Q: The site on this DUF1858 domain-containing protein from Tissierellia mixes oily methionines and leucines with charged glutamates and lysine. How can a nanobody suit both kinds of chemistry?

The target is: MKLEKSTKIGELVEKYPEVKNFLKTLSPEYSNLDNPELFAMMKDIATLEMVAIKGGFEFDELKEKLENFINA

The starting nanobody is: QVQLQESGGGLVQPGGSLRLSCAASGFTVGNYDMSWVRQAPGEGREWVSYILRVGDYPYYADSVKGRFTIARDNVKNTLYLLMDSLKSDDTAVYYCARIVSASDLSEGDDQLIVWGQGTQVTVSS

A: We can compare replacements against the baseline, the best design so far. All structures and outcomes here are computational estimates, and none has been measured. Numbering is sequential along each chain, not by antibody convention.

Q: Round 1 makes S101D, S103G and D104E in the binder's CDR3 loop. Both serines hydrogen-bond to target Pro28 and Ser31, while Asp104 lies near target Glu29. What happens?

A: The ranking is about the same, so the baseline stays. Asp101 forms a salt bridge with target Lys54 but approaches the like-charged Glu29, and the serines' bonds disappear. Gains and losses may cancel.

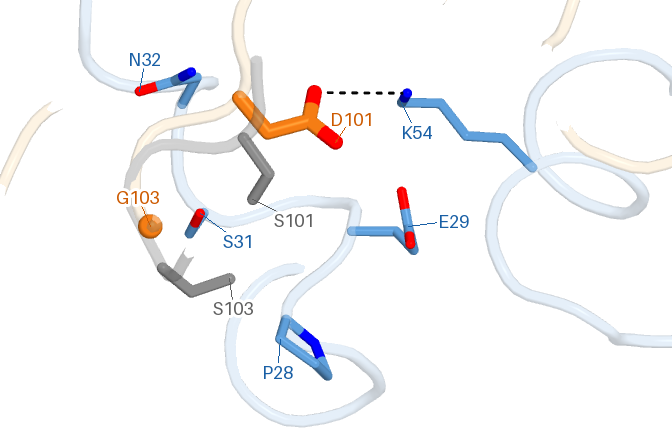
S101D and S103G near target Pro28, Glu29, Ser31 and Lys54, with old side chains gray, new ones orange and target residues blue. Throughout, dashed lines are the polar contacts of just the one model drawn; the discussion ignores those that don't recur across predictions.

Q: Round 2 tries S101F and A102F. Ser101 has those same bonds, and Ala102's backbone bonds to target Ser31 and Asn32.

A: Predicted affinity increases, and this becomes the baseline. In a shifted pose, Phe101 nestles against target Ile9, Asn32, Leu33, Leu38, Phe39 and Met42, and Phe102 against Tyr30, Ala46, Met50, Val51 and Lys54. Burying these largely hydrophobic patches probably outweighs the salt bridges lost elsewhere, though neither ring earns separate credit.

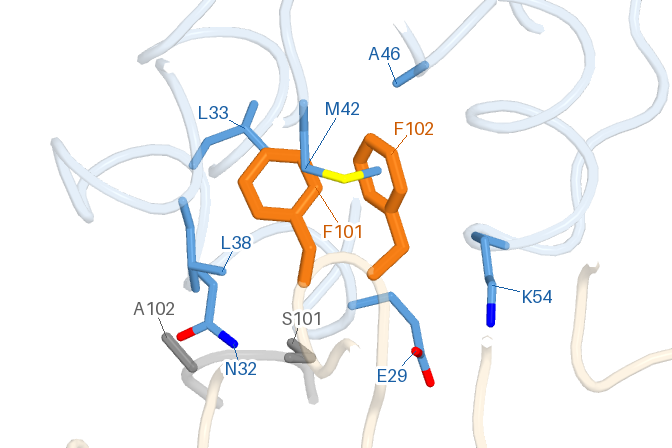
S101F and A102F near target Leu33, Leu38, Met42 and Lys54, with the old binder laid onto the new pose.

Q: Round 3 pairs V100I with L112P in CDR3. Val100's backbone bonds to target Asn32, and Leu112 rests on target Leu38.

A: Predicted binding is essentially unchanged, and neither is kept. Both new residues preserve those contacts, which may explain the tie.

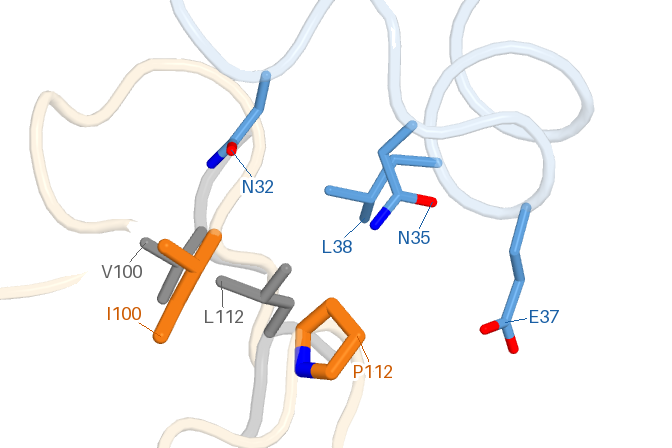
L112P and V100I near target Asn32 and Leu38.

Q: Round 4 combines V100I, S103G and E107P. Val100 bonds to target Asn32, Ser103 now only grazes target Pro28 and Glu29, and Glu107 has no lasting contact.

A: This ranks higher, and all three carry forward. Gly103's backbone hydrogen-bonds to target Glu29 and Asn32, while Ile100 keeps the existing bond and Pro107 stays unengaged. Glycine plausibly lets the loop approach more closely, but its effect is not isolated.

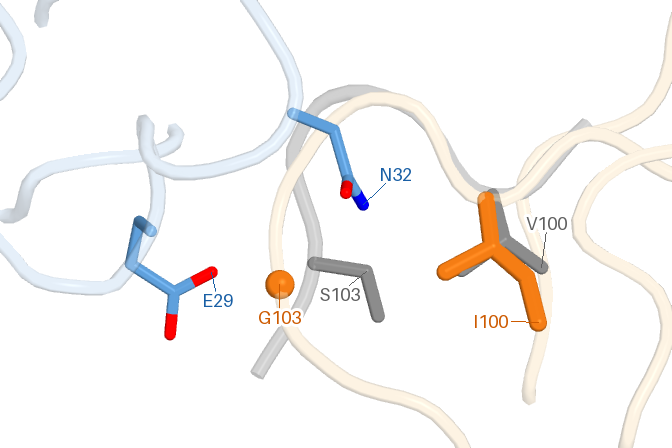
S103G and V100I near target Glu29 and Asn32.

Q: What about F101S and G103T in round 5? Phe101 covers the target patch around Leu33 and Leu38, and Gly103 makes those backbone bonds.

A: Predicted binding is far weaker. No reliable pose emerges, so new contacts are unknown, but a small polar serine seems a poor substitute for the ring.

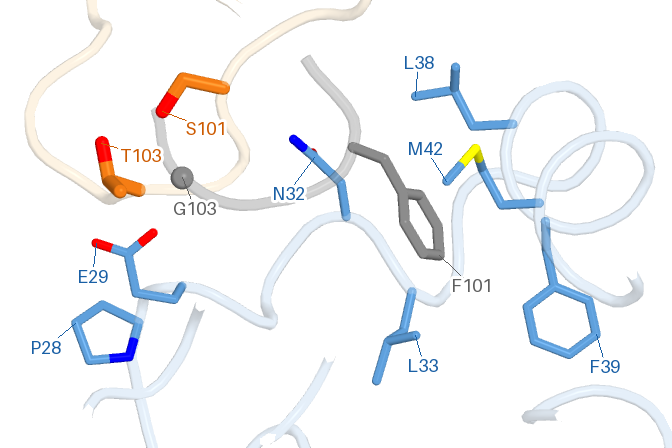
F101S and G103T laid onto the earlier pose, near target Glu29, Leu33 and Leu38.

Q: Round 6 makes I99F, I100N and F101L. Ile99 touches target Met41 and Met42, Ile100 bonds to target Asn32, and Phe101 occupies its patch.

A: It ranks far lower. Phe99 adds target Leu38, but Asn100 loses the backbone bond and Leu101 moves toward target Met50 and Lys54. The loop probably no longer seats as well.

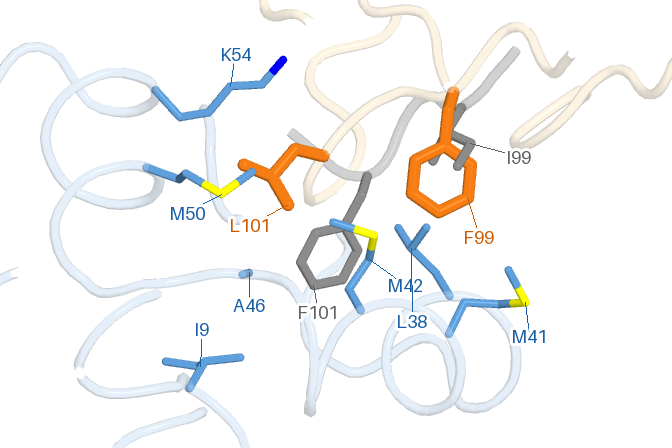
F101L and I99F near target Leu38, Met42, Met50 and Lys54.

Q: Round 7 tries Y59S and F101H. Tyr59, in CDR2, hydrogen-bonds to target Glu49 and touches Met50; Phe101 sits as before.

A: Predicted affinity decreases sharply. The pose shifts, Ser59 bonds to the backbone of target Ile45, and His101 merely brushes target Glu29. A polar ring may suit the oily patch poorly, and losing tyrosine could contribute.

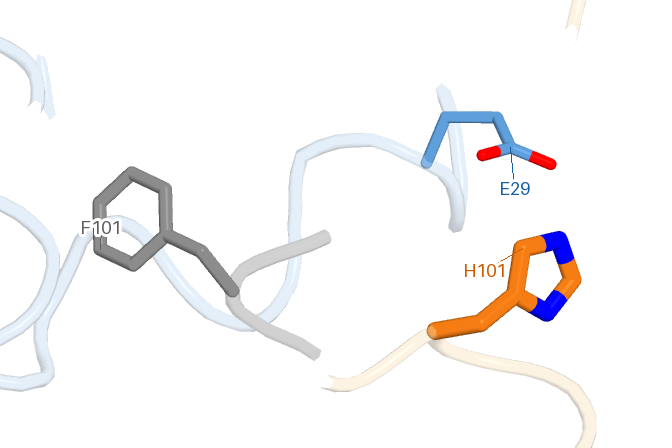
F101H near target Glu29, with the old binder laid onto the new pose.

Q: Round 8 brings I100V, F101W and I113V. Ile100 and Phe101 both meet target Asn32, and CDR3's Ile113 lies against target Leu38 and Met41.

A: This ranks far below the baseline. Val100 loses its bond and Val113 loses target Met41. Trp101 stays on the patch, even bonding to the backbones of target Asn32 and Leu33, but misses Phe39. Its bulk may strain the fit, though the contacts do not fully explain the drop.

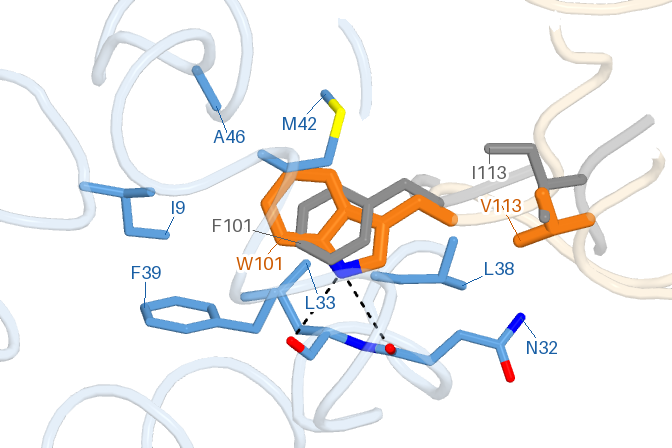
F101W and I113V near target Asn32, Leu33, Leu38 and Phe39.

Q: And Y50W with I113W in round 9? CDR2's Tyr50 contacts target Met42, Ile45 and Met50, while Ile113 contacts target Leu38 and Met41.

A: Much weaker binding is predicted. The binder repositions, with Trp50 on target Met50, Ile53 and Lys54, and Trp113 on target Met41, Met42 and Ile45. Binder Leu52 loses contacts, suggesting that the larger rings displace an existing fit.

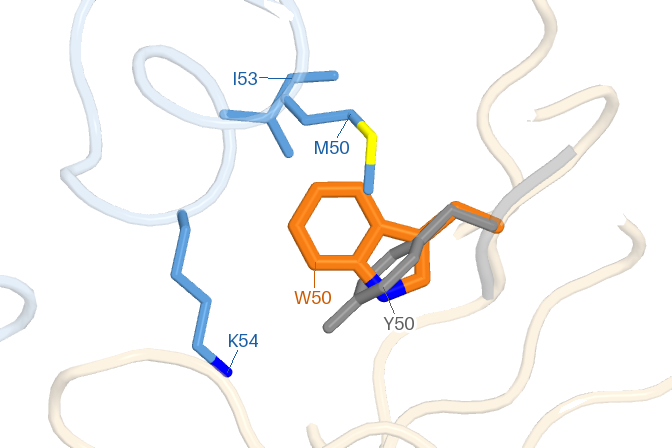
Y50W near target Met50, Ile53 and Lys54, with the old binder laid onto the new pose.

Q: Round 10 makes Y57L, Y59H and F102L. Tyr57 touches target Ile53, Tyr59 meets target Glu49 and Met50, and Phe102 covers the target patch around Tyr30 and Val51.

A: It ranks far lower, without a trustworthy pose. Three smaller side chains may cover too little surface, but there are no dependable contacts to confirm that.

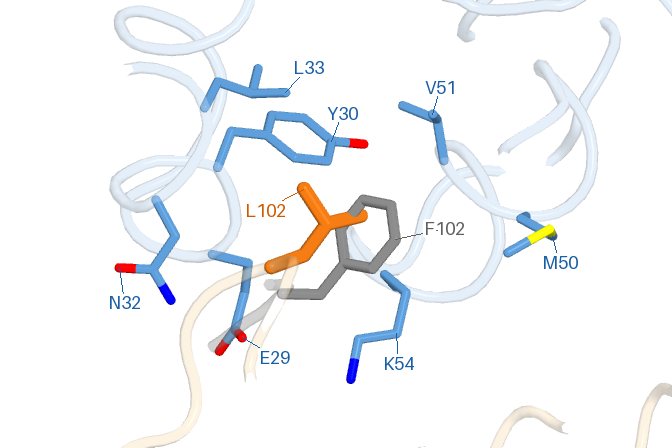
F102L with target Tyr30, Met50, Val51 and Lys54.

Q: Round 11 tries R53D and D104Q. Binder Arg53, in CDR2, sits near target Lys54, and Asp104 has no stable partner.

A: Predicted binding is stronger, and both join the baseline. Asp53 forms a salt bridge with target Lys54, while Gln104 skims target Pro28 and Ser31. Turning repulsion into attraction is the likeliest reason, although Gln104 may contribute.

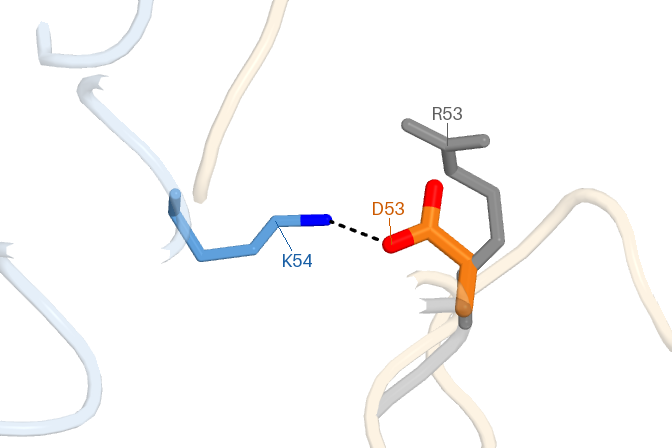
R53D beside target Lys54.

Q: Round 12 combines D53R, V54I and F102E. Asp53 holds that bridge, binder Val54 touches target Ile53, and Phe102 fills its patch.

A: Predicted affinity decreases greatly. Arg53 pairs with target Glu29, Ile54 touches target Lys54, and Glu102 hardly reaches target Ser31 and Asn32. Vacating the hydrophobic patch probably compounds the loss of the Asp53 bridge.

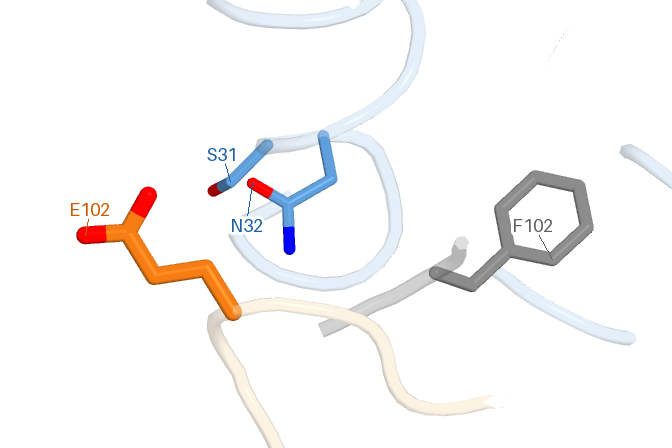
F102E near target Ser31 and Asn32, with the old binder laid onto the new pose.

Q: Round 13 pairs Y59M with F101L. Tyr59 bonds to target Glu49, and Phe101 spans target Asn32, Leu33, Leu38, Phe39 and Met42.

A: The pair ranks far lower. Met59 touches target Ile45 and Met50 without that bond, and Leu101 misses target Asn32 and Phe39. Hydrophobic character alone appears insufficient.

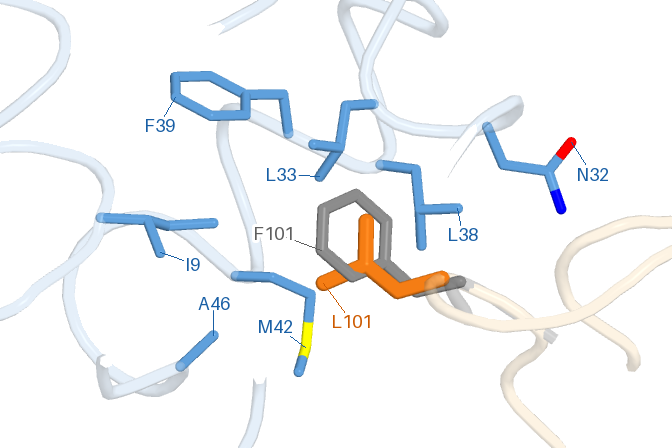
F101L near target Asn32, Leu33, Leu38, Phe39 and Met42.

Q: Round 14 makes F101D, F102E and Q104E. The rings cover their patches, and Gln104 lightly touches target Pro28 and Ser31.

A: Modelled binding is far weaker, and the pose is uncertain. Carboxylates are costly to bury, and these might also repel target Glu29.

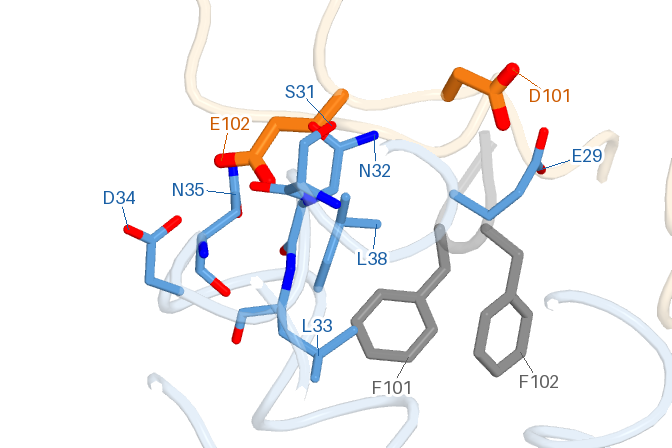
F101D and F102E laid onto the earlier pose, near target Glu29, Asn32, Leu33 and Leu38.

Q: How do Y50R and Y57G fare in round 15? Tyr50 lies on target Met42, Ile45 and Met50, and Tyr57 on target Ile53.

A: They rank far lower. Arg50 loses target Met50, Gly57 makes no lasting contact, and binder Leu52 and Tyr59 lose interactions too. Both phenylalanines remain, so CDR2 appears to matter independently.

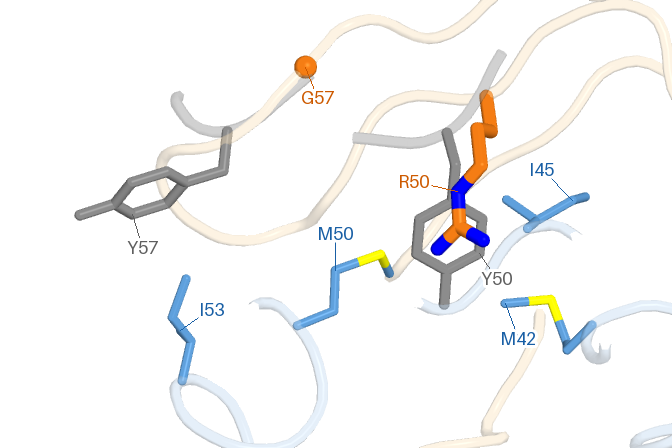
Y50R and Y57G near target Met42, Ile45, Met50 and Ile53.

Q: Round 16 tries F101P, G103A and Q104F. Phe101 covers its patch, Gly103 bonds to target Glu29 and Asn32, and Gln104 skims target Pro28.

A: There is a large decrease in predicted affinity. Pro101 retains only target Met42, while Ala103 and Phe104 make glancing contacts. Lost packing and backbone bonds probably both count.

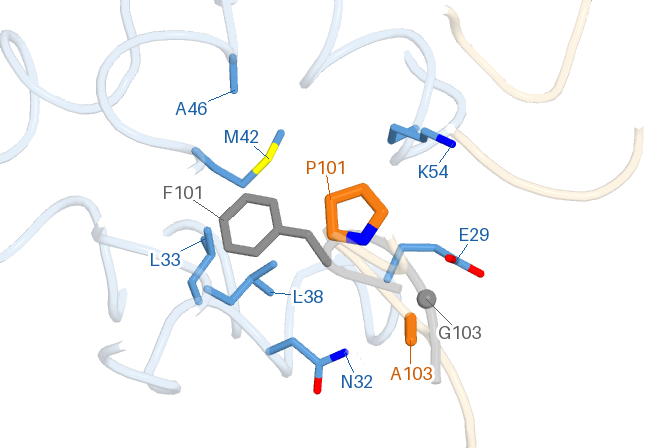
F101P and G103A near target Glu29, Asn32 and Met42.

Q: Round 17 makes V54I and G103H. Binder Val54 touches target Ile53, and Gly103 has those same backbone bonds.

A: It ranks lower, though less drastically. Ile54 keeps its contact, and His103 retains bonds to target Glu29 and Asn32 but loses part of the Glu29 bonding. A side chain here may hinder close approach.

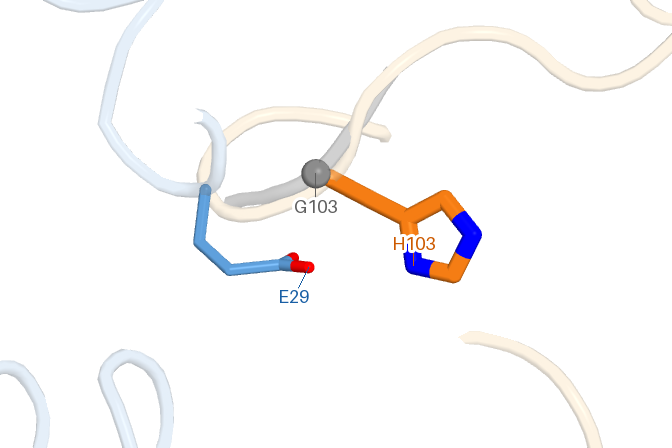
G103H beside target Glu29.

Q: Round 18 pairs L52Y with F101L. Binder Leu52 contacts target Met50, Ile53 and Lys54, and Phe101 sits in its usual patch.

A: Predicted binding is much weaker. Tyr52 loses target Ile53, Leu101 again misses target Asn32 and Phe39, and binder Tyr57 and Tyr59 lose interactions. Both loops seem to fit less well.

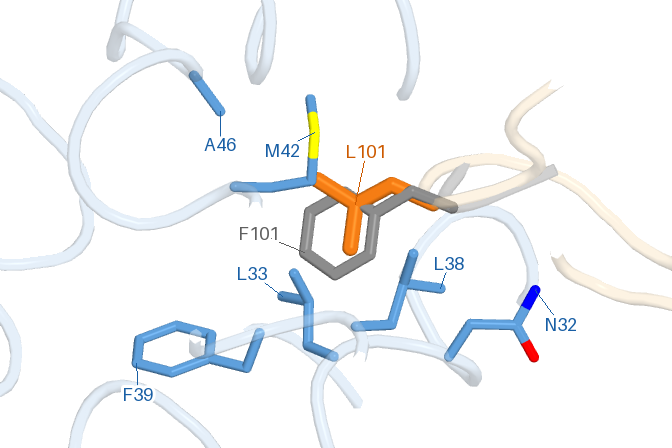
F101L among target Asn32, Leu33, Leu38 and Phe39.

Q: Round 19 combines I100A, F101T and G103S. All three old residues meet target Asn32, with Phe101 also on its patch and Gly103 on target Glu29.

A: This ranks far lower. Ser103 hydrogen-bonds to target Glu29, but Ala100 and Thr101 scarcely touch the target, and binder Phe102 loses some packing. That bond presumably cannot repay the lost burial.

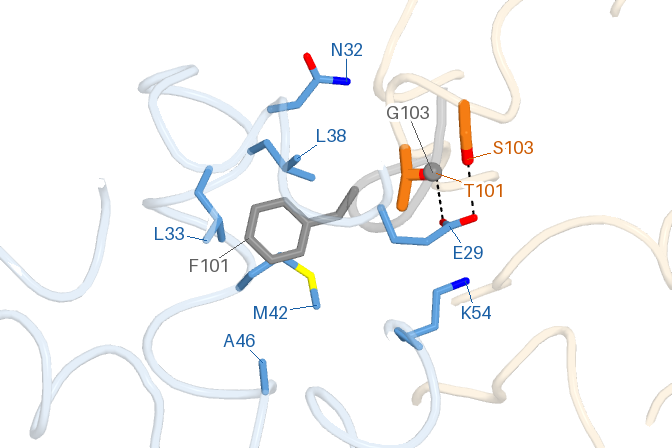
F101T and G103S near target Glu29, Asn32, Leu38 and Lys54.

Q: Which design is best overall?

A: The round 11 design, carrying R53D, V100I, S101F, A102F, S103G, D104Q and E107P. It ranks far higher than the start, with moderate confidence in its predicted interface.

Its sequence is: QVQLQESGGGLVQPGGSLRLSCAASGFTVGNYDMSWVRQAPGEGREWVSYILDVGDYPYYADSVKGRFTIARDNVKNTLYLLMDSLKSDDTAVYYCARIIFFGQLSPGDDQLIVWGQGTQVTVSS

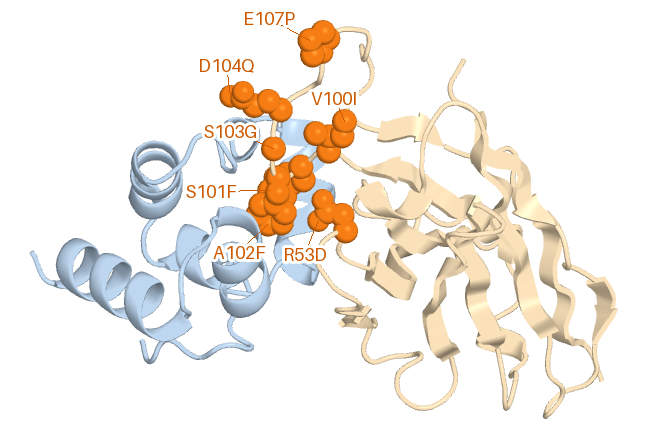
The final complex, with the target pale blue, the binder pale orange and side chains that differ from the start as orange spheres.

Q: What does this target want from a binder?

A: The predictions favor phenylalanines at binder positions 101 and 102, one on target Leu33, Leu38, Phe39 and Met42, the other around target Tyr30, Met50 and Val51. Beside them they favor Gly103, whose backbone bonds to target Glu29 and Asn32. In CDR2, they favor keeping Tyr50, Leu52, Tyr57 and Tyr59 over the target surface around Met50 and Ile53, with an acidic residue at binder position 53 joining CDR1's Asp33 against target Lys54.

They disfavor swapping either phenylalanine for something smaller, polar or charged, putting tryptophan at 101, and reshaping the CDR2 tyrosines. Because replacements always come in groups, these preferences are firmer for the combination than for any single position.